Designing a minibinder against the repressor NrdR

The target was NrdR from Bacilli, a transcriptional repressor of ribonucleotide reductase genes; the sequence used may be just one domain. Its site was a largely helical surface, with hydrophobic side chains flanked by charged ones.

Target sequence: MEQTPLLVIKKNGTREEFNREKILKGVIRAAEKRPVTMEQMTGLVDDVERQLRQTGDNEVSSKDIGEAVMTRLSGIDDVAYIRFASVYRQFKDMNVFMKELQEMMARGNHHPDGPAPAPKQEKGKKK

Starting binder, 84 residues: MKISRRELEEFLERLKRIQERYEKNPEALKEFVDELKSFSDDASKFDEKFRKFRINLDDLEENKPEKLKKVLELFIFFFELLLE

Modelled complex:
């Protein structure tokens, strides 16, 4: 089907055409050995592409793509979410990684999409 | 944190061995939590965040086998990412 090319503005300022296969490979890597089906991963990428094209802009940042993927992954699998976020938000900082890991351990469920009934003293203590 | 690439590779290999043995015998949850505690104690020599994480591991032993699996998968991934 004919579609207007969607351009991705990368971190280094260069532009490339949106490539769903590249995004899918990143999601597959994050979901390695996780109970996430190929159908879930391809559907996630389709939904991300649809969301980005609905803005009406012909250009998106790689940040916009990453955030759209992370939002959807957080509803599917918490490990895949943290893995993807570690690469995408450049969580090569041990402090950020350990914070996400400890939050996962403290919760009794998957990472919630919105406000959670999470332990209030942990999230509500920040001033 | 002052950890060499070789030390990172040794920690990564250790985590992978724990994961392999746990996957073959998940009934021994306490043994593998103890191994992860030992890993955390050793790693804390390079980054104090592992010391605080060590305390959180006390909650895993009896009722949280899926969290242990997730912890191993995440540490292995993170150490692989640091080595890239």
């Amino acid at each position: 089907m004919e579609q207007t090319p969607l351009l991705v503005i990368k971190k280094n300022g260069t532009r490339e055409e949106f490539n769903r296969e590249k995004i899918l490979k990143g999601v597959i890597r994050a979901a390695e050995k996780r109970p996430v089906t190929m159908e879930q991963m391809t559907g996630l990428v389709d939904d991300v592409e649809r969301q980005l094209r609905q803005t009406g802009d012909n250009e998106v940042s790689s940040k916009d793509i990453g955030e759209a993927v992370m939002t959807r992954l957080s509803g599917i699998d918490d490990v895949a979410y943290i893995r993807f976020a570690s690469v995408y938000r450049q969580f090569k900082d041990m402090n950020v990684f350990m914070k996400e890991l400890q939050e996962m351990m403290a919760r009794g469920n998957h990472h919630p999409d919105g406000p959670a009934p999470a332990p209030k003293q942990e999230k509500g203590k920040k001033k | 944190m002052k950890i060499s690439r070789r030390e990172l590779e040794e920690f990564l290999e250790r985590l992978k061995r724990i994961q392999e043995r746990y996957e073959k015998n998940p009934e021994a949850l306490k043994e593998f939590v103890d191994e992860l505690k030992s890993f955390s104690d050793d790693a804390s020599k390079f980054d104090e965040k592992f010391r605080k994480f060590r305390i959180n591991l006390d909650d895993l032993e009896e009722n949280k086998p899926e969290k242990l699996k997730k912890v191993l998968e995440l540490f292995i991934f993170f150490f692989e990412l640091l080595l890239e």

The binder's fourth helix lay along target residues including Ile82, Val87, Phe97 and Leu101, while its third helix covered the target's Met94, Met98 and Met105. All structures and outcomes here were computed, and none was measured. Each mutant was made from, and compared with, the best design so far, called the baseline. Replacements always refer to the binder.

Phe50→Val with Leu74→Ile had a negative predicted effect. The smaller Val50 only grazed the target's Met94, against which phenylalanine had packed, and Ile74 kept most of leucine's partners but lost the target's Met104. Either loss of hydrophobic contact could have been responsible.

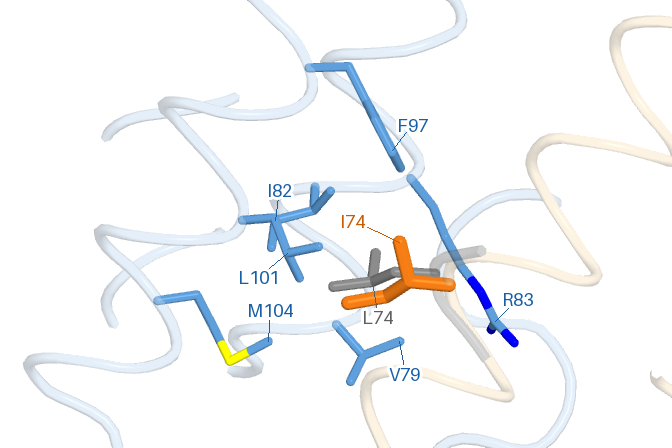
Leu74→Ile near the target's Val79, Ile82, Phe97, Leu101 and Met104, with the old side chain gray, the new one orange and target residues blue. In every panel, a dashed line is a polar contact in that particular model; the discussion ignores those that don't recur across predictions.

A mutant carrying Leu74→Met and Phe78→Tyr scored far below the baseline and could not be placed reliably on the target. Leu74 had sat among the target's Val79, Ile82, Phe97, Leu101 and Met104, and Phe78 against its Lys92, Met94 and Phe97. This mutant alone could not show which replacement was harmful.

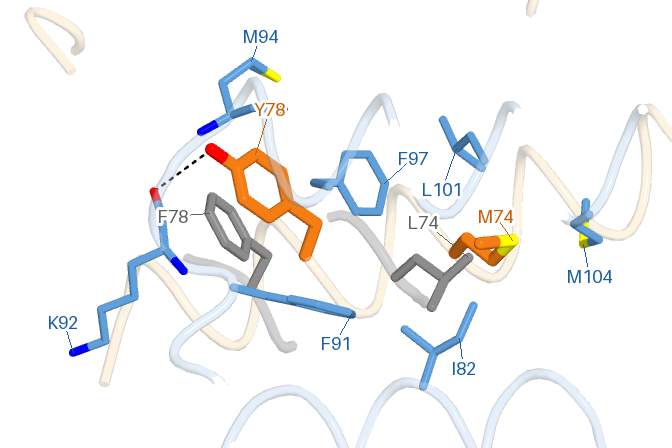
Leu74→Met and Phe78→Tyr with the target's Ile82, Phe91, Met94, Phe97 and Leu101.

With Lys70→Phe and Glu73→Trp, the modelled interface deteriorated sharply, leaving no dependable binding arrangement. Lys70 had formed a salt bridge with the target's Asp78, and Glu73 had paired with its Arg34 and Arg83. Uncharged rings cannot supply those interactions, which probably outweighed any relief from moving Lys70's positive charge away from Arg34.

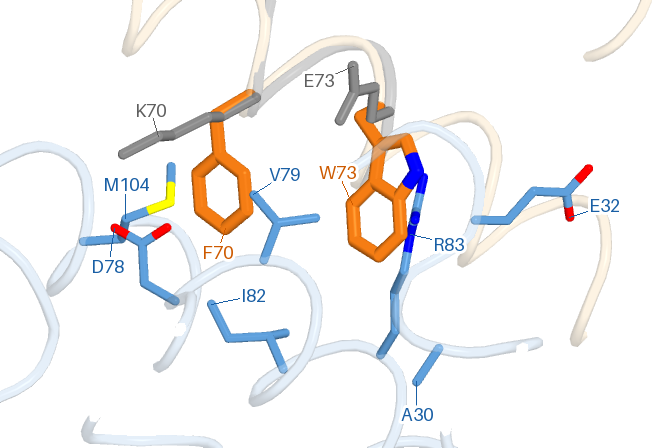
Lys70→Phe and Glu73→Trp, overlaid on the baseline pose, near the target's Asp78, Val79 and Arg83.

Lys49→Arg plus Asn56→Trp was expected to give a weaker binder. In the third helix, Lys49 had rested on the target's Asn95, and Asn56 had just brushed its Gln102 and Met105. Both new side chains were larger, but the mutant's placement was too uncertain to confirm crowding.

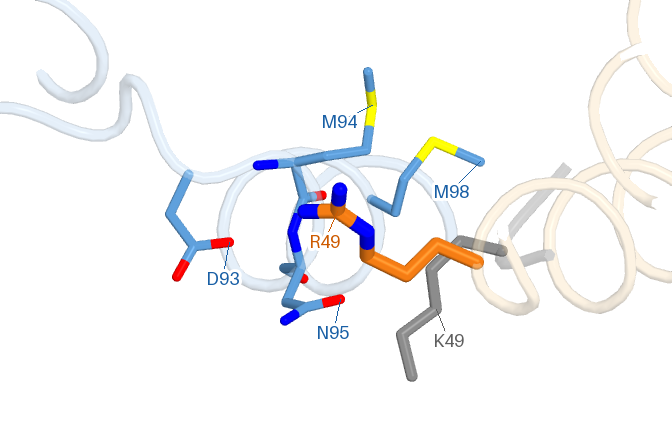
Lys49→Arg, overlaid on the baseline pose, beside the target's Met94, Asn95 and Met98.

Glu61→Met and Val71→Ile left the predicted ranking essentially unchanged. Position 61 had no lasting contact with the target in either form. Ile71 reached the target's Leu101 as well as Met105, but packing by the binder's Lys49, Phe50 and Lys70 diminished, so gains and losses may have cancelled. The baseline was kept.

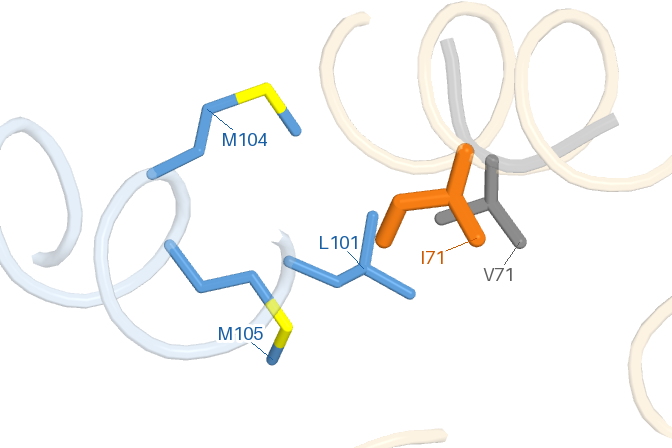
Val71→Ile beside the target's Leu101, Met104 and Met105.

The pairing of Leu74→Val with Phe77→Leu scored below the baseline. The shorter Val74 no longer reached the target's Val79, and Leu77 traded the target's Val87 for Ile82. The binder's Leu81 also left Val87, and its Glu84 lost a salt bridge to the target's Arg29, suggesting that smaller side chains loosened this end of the fourth helix.

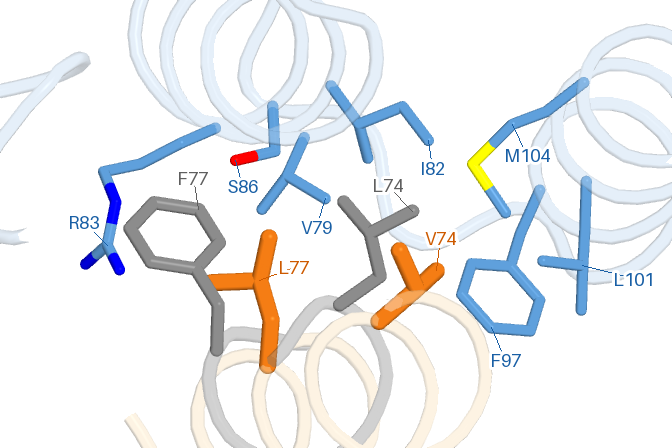
Leu74→Val and Phe77→Leu with the target's Val79, Ile82, Arg83 and Phe97.

For Val71→Ile with Phe78→Tyr, the predicted effect was positive, and this mutant became the baseline. Ile71 packed on the target's Met105, as valine had. Tyr78 kept the target's Met94 and Phe97 and exchanged its Lys92 for Phe91, in a loop where a hydroxyl could find polar backbone atoms. Because Ile71 had brought no gain earlier, tyrosine was the likelier contributor, though it was never tested alone. The result also cast suspicion on Met74 in the earlier Tyr78 mutant.

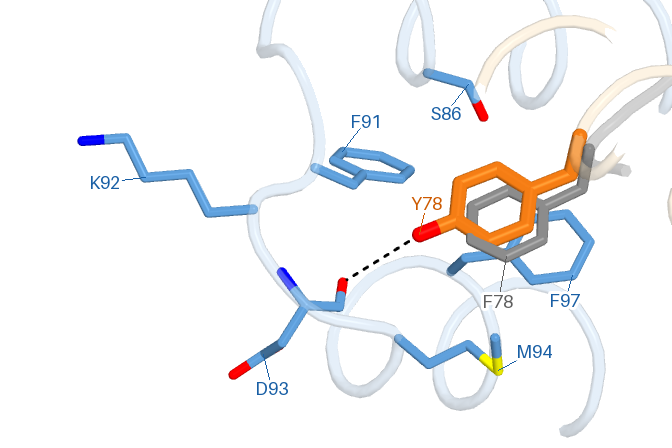
Phe78→Tyr beside the target's Phe91, Lys92, Met94 and Phe97.

Ile55→Gly, Ile71→Phe and Leu74→Asn together were expected to make a much weaker binder, and no trustworthy complex emerged. Asparagine put a polar amide at a position surrounded by hydrophobic target residues, and phenylalanine added bulk by the target's Met105. Ile55 had made no sustained target contact, but glycine could have destabilized the third helix.

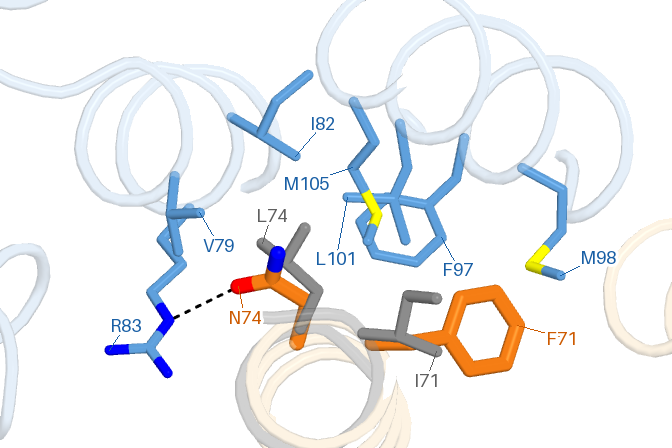
Leu74→Asn and Ile71→Phe with the target's Val79, Ile82, Phe97, Leu101 and Met105.

The modelled interface deteriorated greatly with Phe53→Leu and Leu81→His. Leu53 still met the target's Met98 and Met105 but fell short of its Leu101. The more polar His81 held on to the target's Val87 and lost Ser86. Packing thus thinned on both helices at once, which may explain the size of the drop.

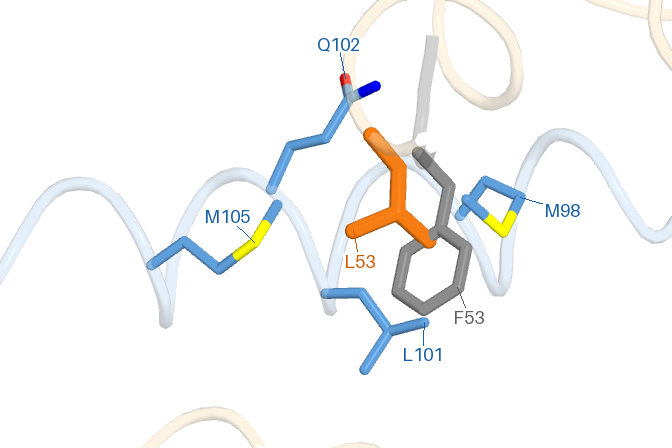
Phe53→Leu near the target's Met98, Leu101, Gln102 and Met105.

Combining Glu73→Lys, Phe77→Tyr and Leu82→Arg had a strongly negative predicted effect, and the binder's position became uncertain. Lys73 reversed the charge that had paired with the target's Arg34 and Arg83, making repulsion a plausible cause. Phe77 had packed on the target's Arg29, Arg83 and Val87, while Leu82 had only skimmed its Met94; their replacements could also have contributed.

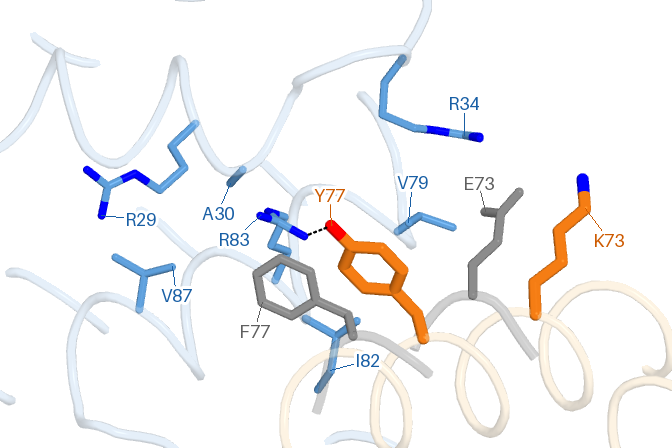
Phe77→Tyr and Glu73→Lys among the target's Arg29, Arg34, Arg83 and Val87.

Lys49→Phe with Phe79→Tyr scored far below the baseline. Phe49 added the target's Phe97 to lysine's contact with Met98, but the binder's Phe53 lost Met98, as though the new ring had displaced it. Tyr79 gave up phenylalanine's packing on the target's Met94, and the binder's Glu73 separated from the target's Arg83.

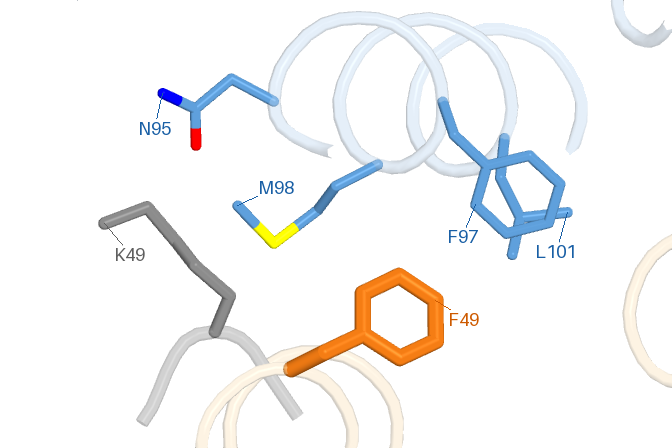
Lys49→Phe with the target's Asn95, Phe97, Met98 and Leu101.

Arg21→Lys and Lys49→Ile improved the modelled interface, and both were carried forward. Position 21, in the first helix, made no regular target contact before or after. Where Lys49 had packed only on the target's Met98, Ile49 lay against Asn95, Met98 and Lys99 and made a backbone hydrogen bond with Gln102. The binder's Phe39 and Phe53 also gained packing. A compact, uncharged side chain probably let the third helix sit closer, although its effect was not isolated.

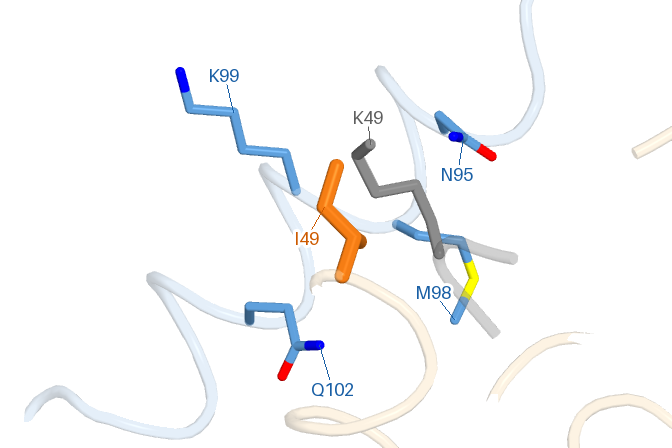
Lys49→Ile, with the old binder overlaid on the new pose, beside the target's Asn95, Met98, Lys99 and Gln102.

A much weaker binder was predicted for Lys52→Tyr, Lys67→His and Phe79→Asp, a mutant with no convincing placement. Lys67 had hydrogen-bonded to the target's backbone at Met104, Met105 and Arg107, which the shorter, mostly neutral histidine would struggle to match. Asp79 brought a charge where phenylalanine had covered the target's Met94. Lys52 had had only a faint contact with the target's Gln102.

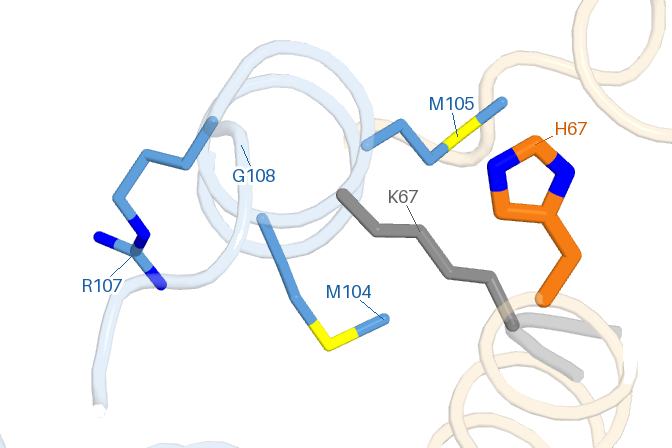
Lys67→His, overlaid on the baseline pose, near the target's Met104, Met105, Arg107 and Gly108.

The predicted effect of Phe53→Trp with Asn56→Gln was negative. Trp53 kept the target's Met98 and Met105 but swapped Gln102 for Leu101, and the longer Gln56 lost asparagine's hydrogen bond to Gln102. The binder's Ile49 also came off the target's Asn95, consistent with the extra bulk shifting the third helix.

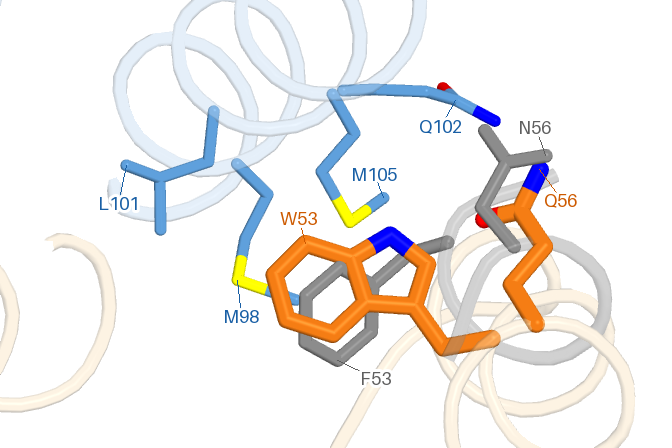
Phe53→Trp and Asn56→Gln with the target's Met98, Leu101, Gln102 and Met105.

Asp47→Gly with Tyr78→Trp scored below the baseline. Gly47, in a loop, lost aspartate's hydrogen bond to the target's Asn95. Trp78 spread onto the target's Lys92 and Asp93 but lacked the hydrogen bond that Tyr78 made in this baseline to the backbone of Phe91. The binder's Ile49 also lost its bond with the target's Gln102. Wider packing apparently did not make up for these polar contacts.

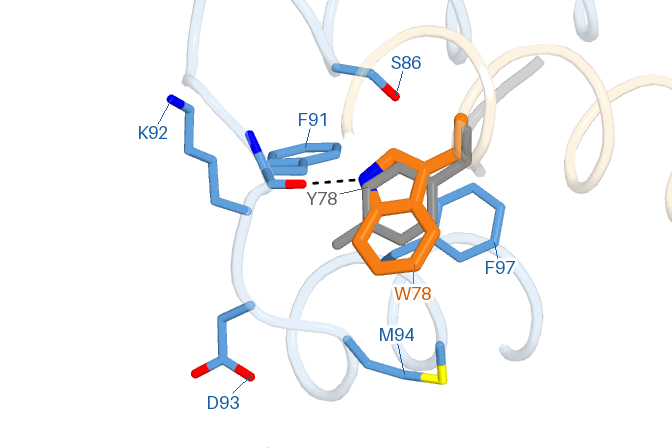
Tyr78→Trp beside the target's Phe91, Lys92, Asp93, Met94 and Phe97.

Ser40→Ala, Phe46→Tyr and Ile71→Val gave what was expected to be a stronger binder, which became the baseline. Positions 40 and 46, in the second helix, had no persistent target contact in either form. The restored Val71 touched the target's Leu101 as well as Met105, while a few contacts with Met104 and Met105 disappeared elsewhere. The contacts did not clearly explain the gain; alanine may have steadied the binder's own helix.

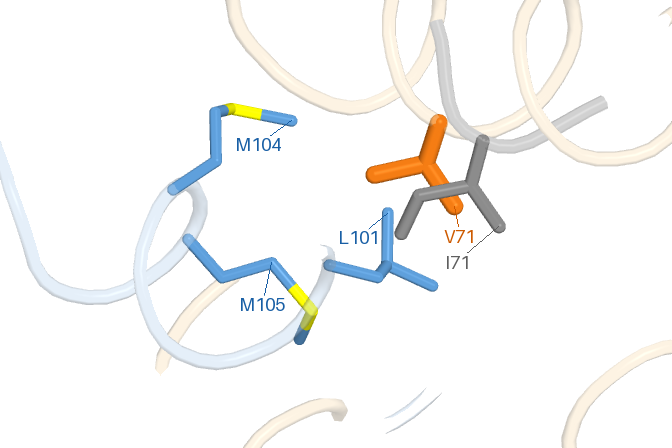
Ile71→Val beside the target's Leu101, Met104 and Met105.

With Leu57→Ala and Phe77→Tyr, the modelled interface deteriorated severely. Ala57 lost leucine's marginal contact with the target's Met105, and Tyr77 stayed on the target's Arg83 but left Val87. Despite some new contacts, the binder's Asp47 and Ile49 lost their hydrogen bonds to the target. A hydroxyl may have been unwelcome at position 77, or the small alanine may have unsettled the third helix.

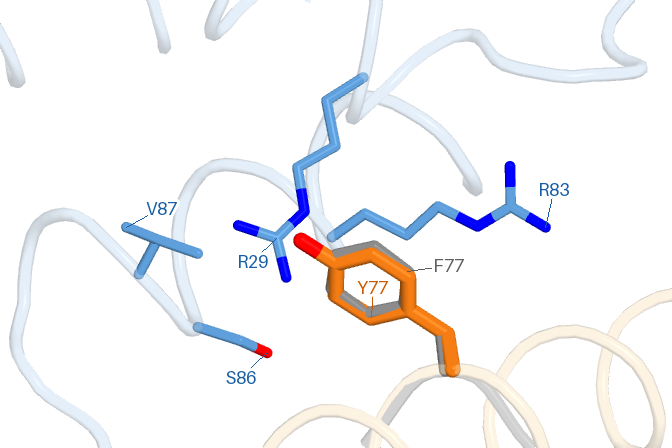
Phe77→Tyr with the target's Arg29, Arg83, Ser86 and Val87.

Leu74→Ser plus Leu81→Ala scored far below the baseline and yielded no reliable complex. Leu74 had filled the space between the target's Val79, Ile82, Phe97 and Leu101, and Leu81 had covered its Ser86 and Val87. Shrinking both probably removed too much hydrophobic surface from the fourth helix.

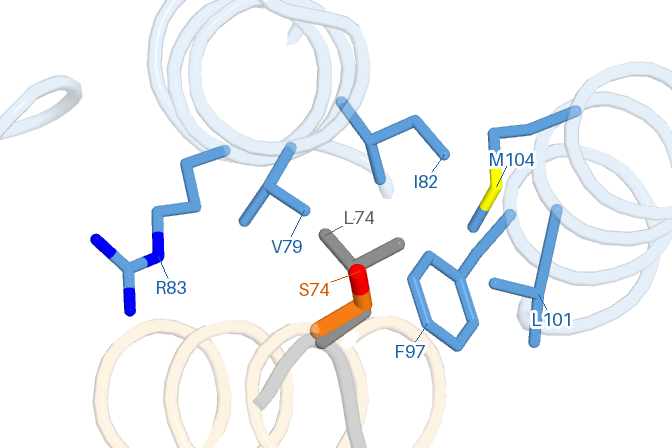
Leu74→Ser among the target's Val79, Ile82, Phe97 and Leu101.

Leu74→Arg with Glu84→Gln had a large negative predicted effect, again without a well-defined placement. Arginine brought a long, charged side chain to leucine's hydrophobic pocket, where burial would be costly. Glutamine removed the charge with which the binder's terminal residue had formed a salt bridge to the target's Arg29.

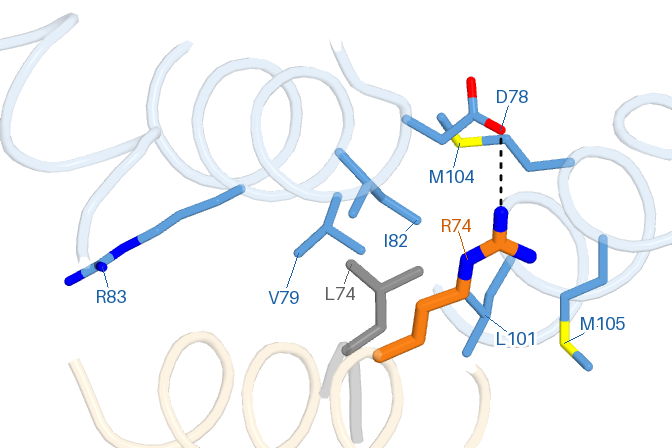
Leu74→Arg near the target's Asp78, Val79, Ile82, Leu101 and Met104.

The best design overall was the Ser40→Ala, Phe46→Tyr and Ile71→Val mutant. It differed from the start by Arg21→Lys, Ser40→Ala, Phe46→Tyr, Lys49→Ile and Phe78→Tyr. It scored far above the starting binder, and its interface was predicted with confidence.

Final binder: MKISRRELEEFLERLKRIQEKYEKNPEALKEFVDELKSFADDASKYDEIFRKFRINLDDLEENKPEKLKKVLELFIFYFELLLE

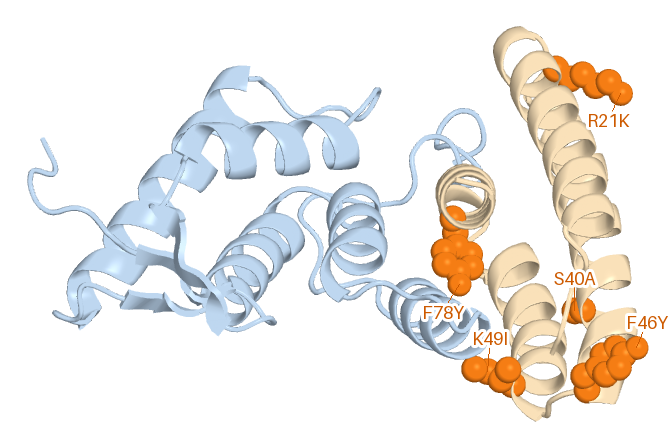
The final complex, with the target pale blue, the binder pale orange and side chains that differ from the start as orange spheres.

For this target, the predictions favored a closely fitted hydrophobic face on the binder's fourth helix. Leu74 was central, set among the target's Val79, Ile82, Phe97 and Leu101, and every mutant that replaced it scored lower, although each carried other changes too. Around it, the models favored valine or isoleucine at 71, Phe77 and Leu81 over the target's Val87, and Phe79 on its Met94, with Phe75 present throughout. Tyrosine suited position 78, where it could both pack and hydrogen-bond to the backbone of the target's Phe91. On the third helix, the preferred set was a compact Ile49 with Phe50 and Phe53, covering the target's methionines.

At the rim, the predictions favored keeping complementary polar residues: binder Glu73 and Glu84 facing the target's Arg34 and Arg29, Lys70 facing its Asp78, Lys67 reaching its backbone near Met104, and Asp47 and Asn56 bonding to its Asn95 and Gln102. They argued against small, polar or charged side chains at position 74, tyrosine at 77 or 79, bulkier rings at 49, 53 or 78, and removing or reversing the charges in the salt bridges. Since replacements were always tested in groups, these preferences remained inferences.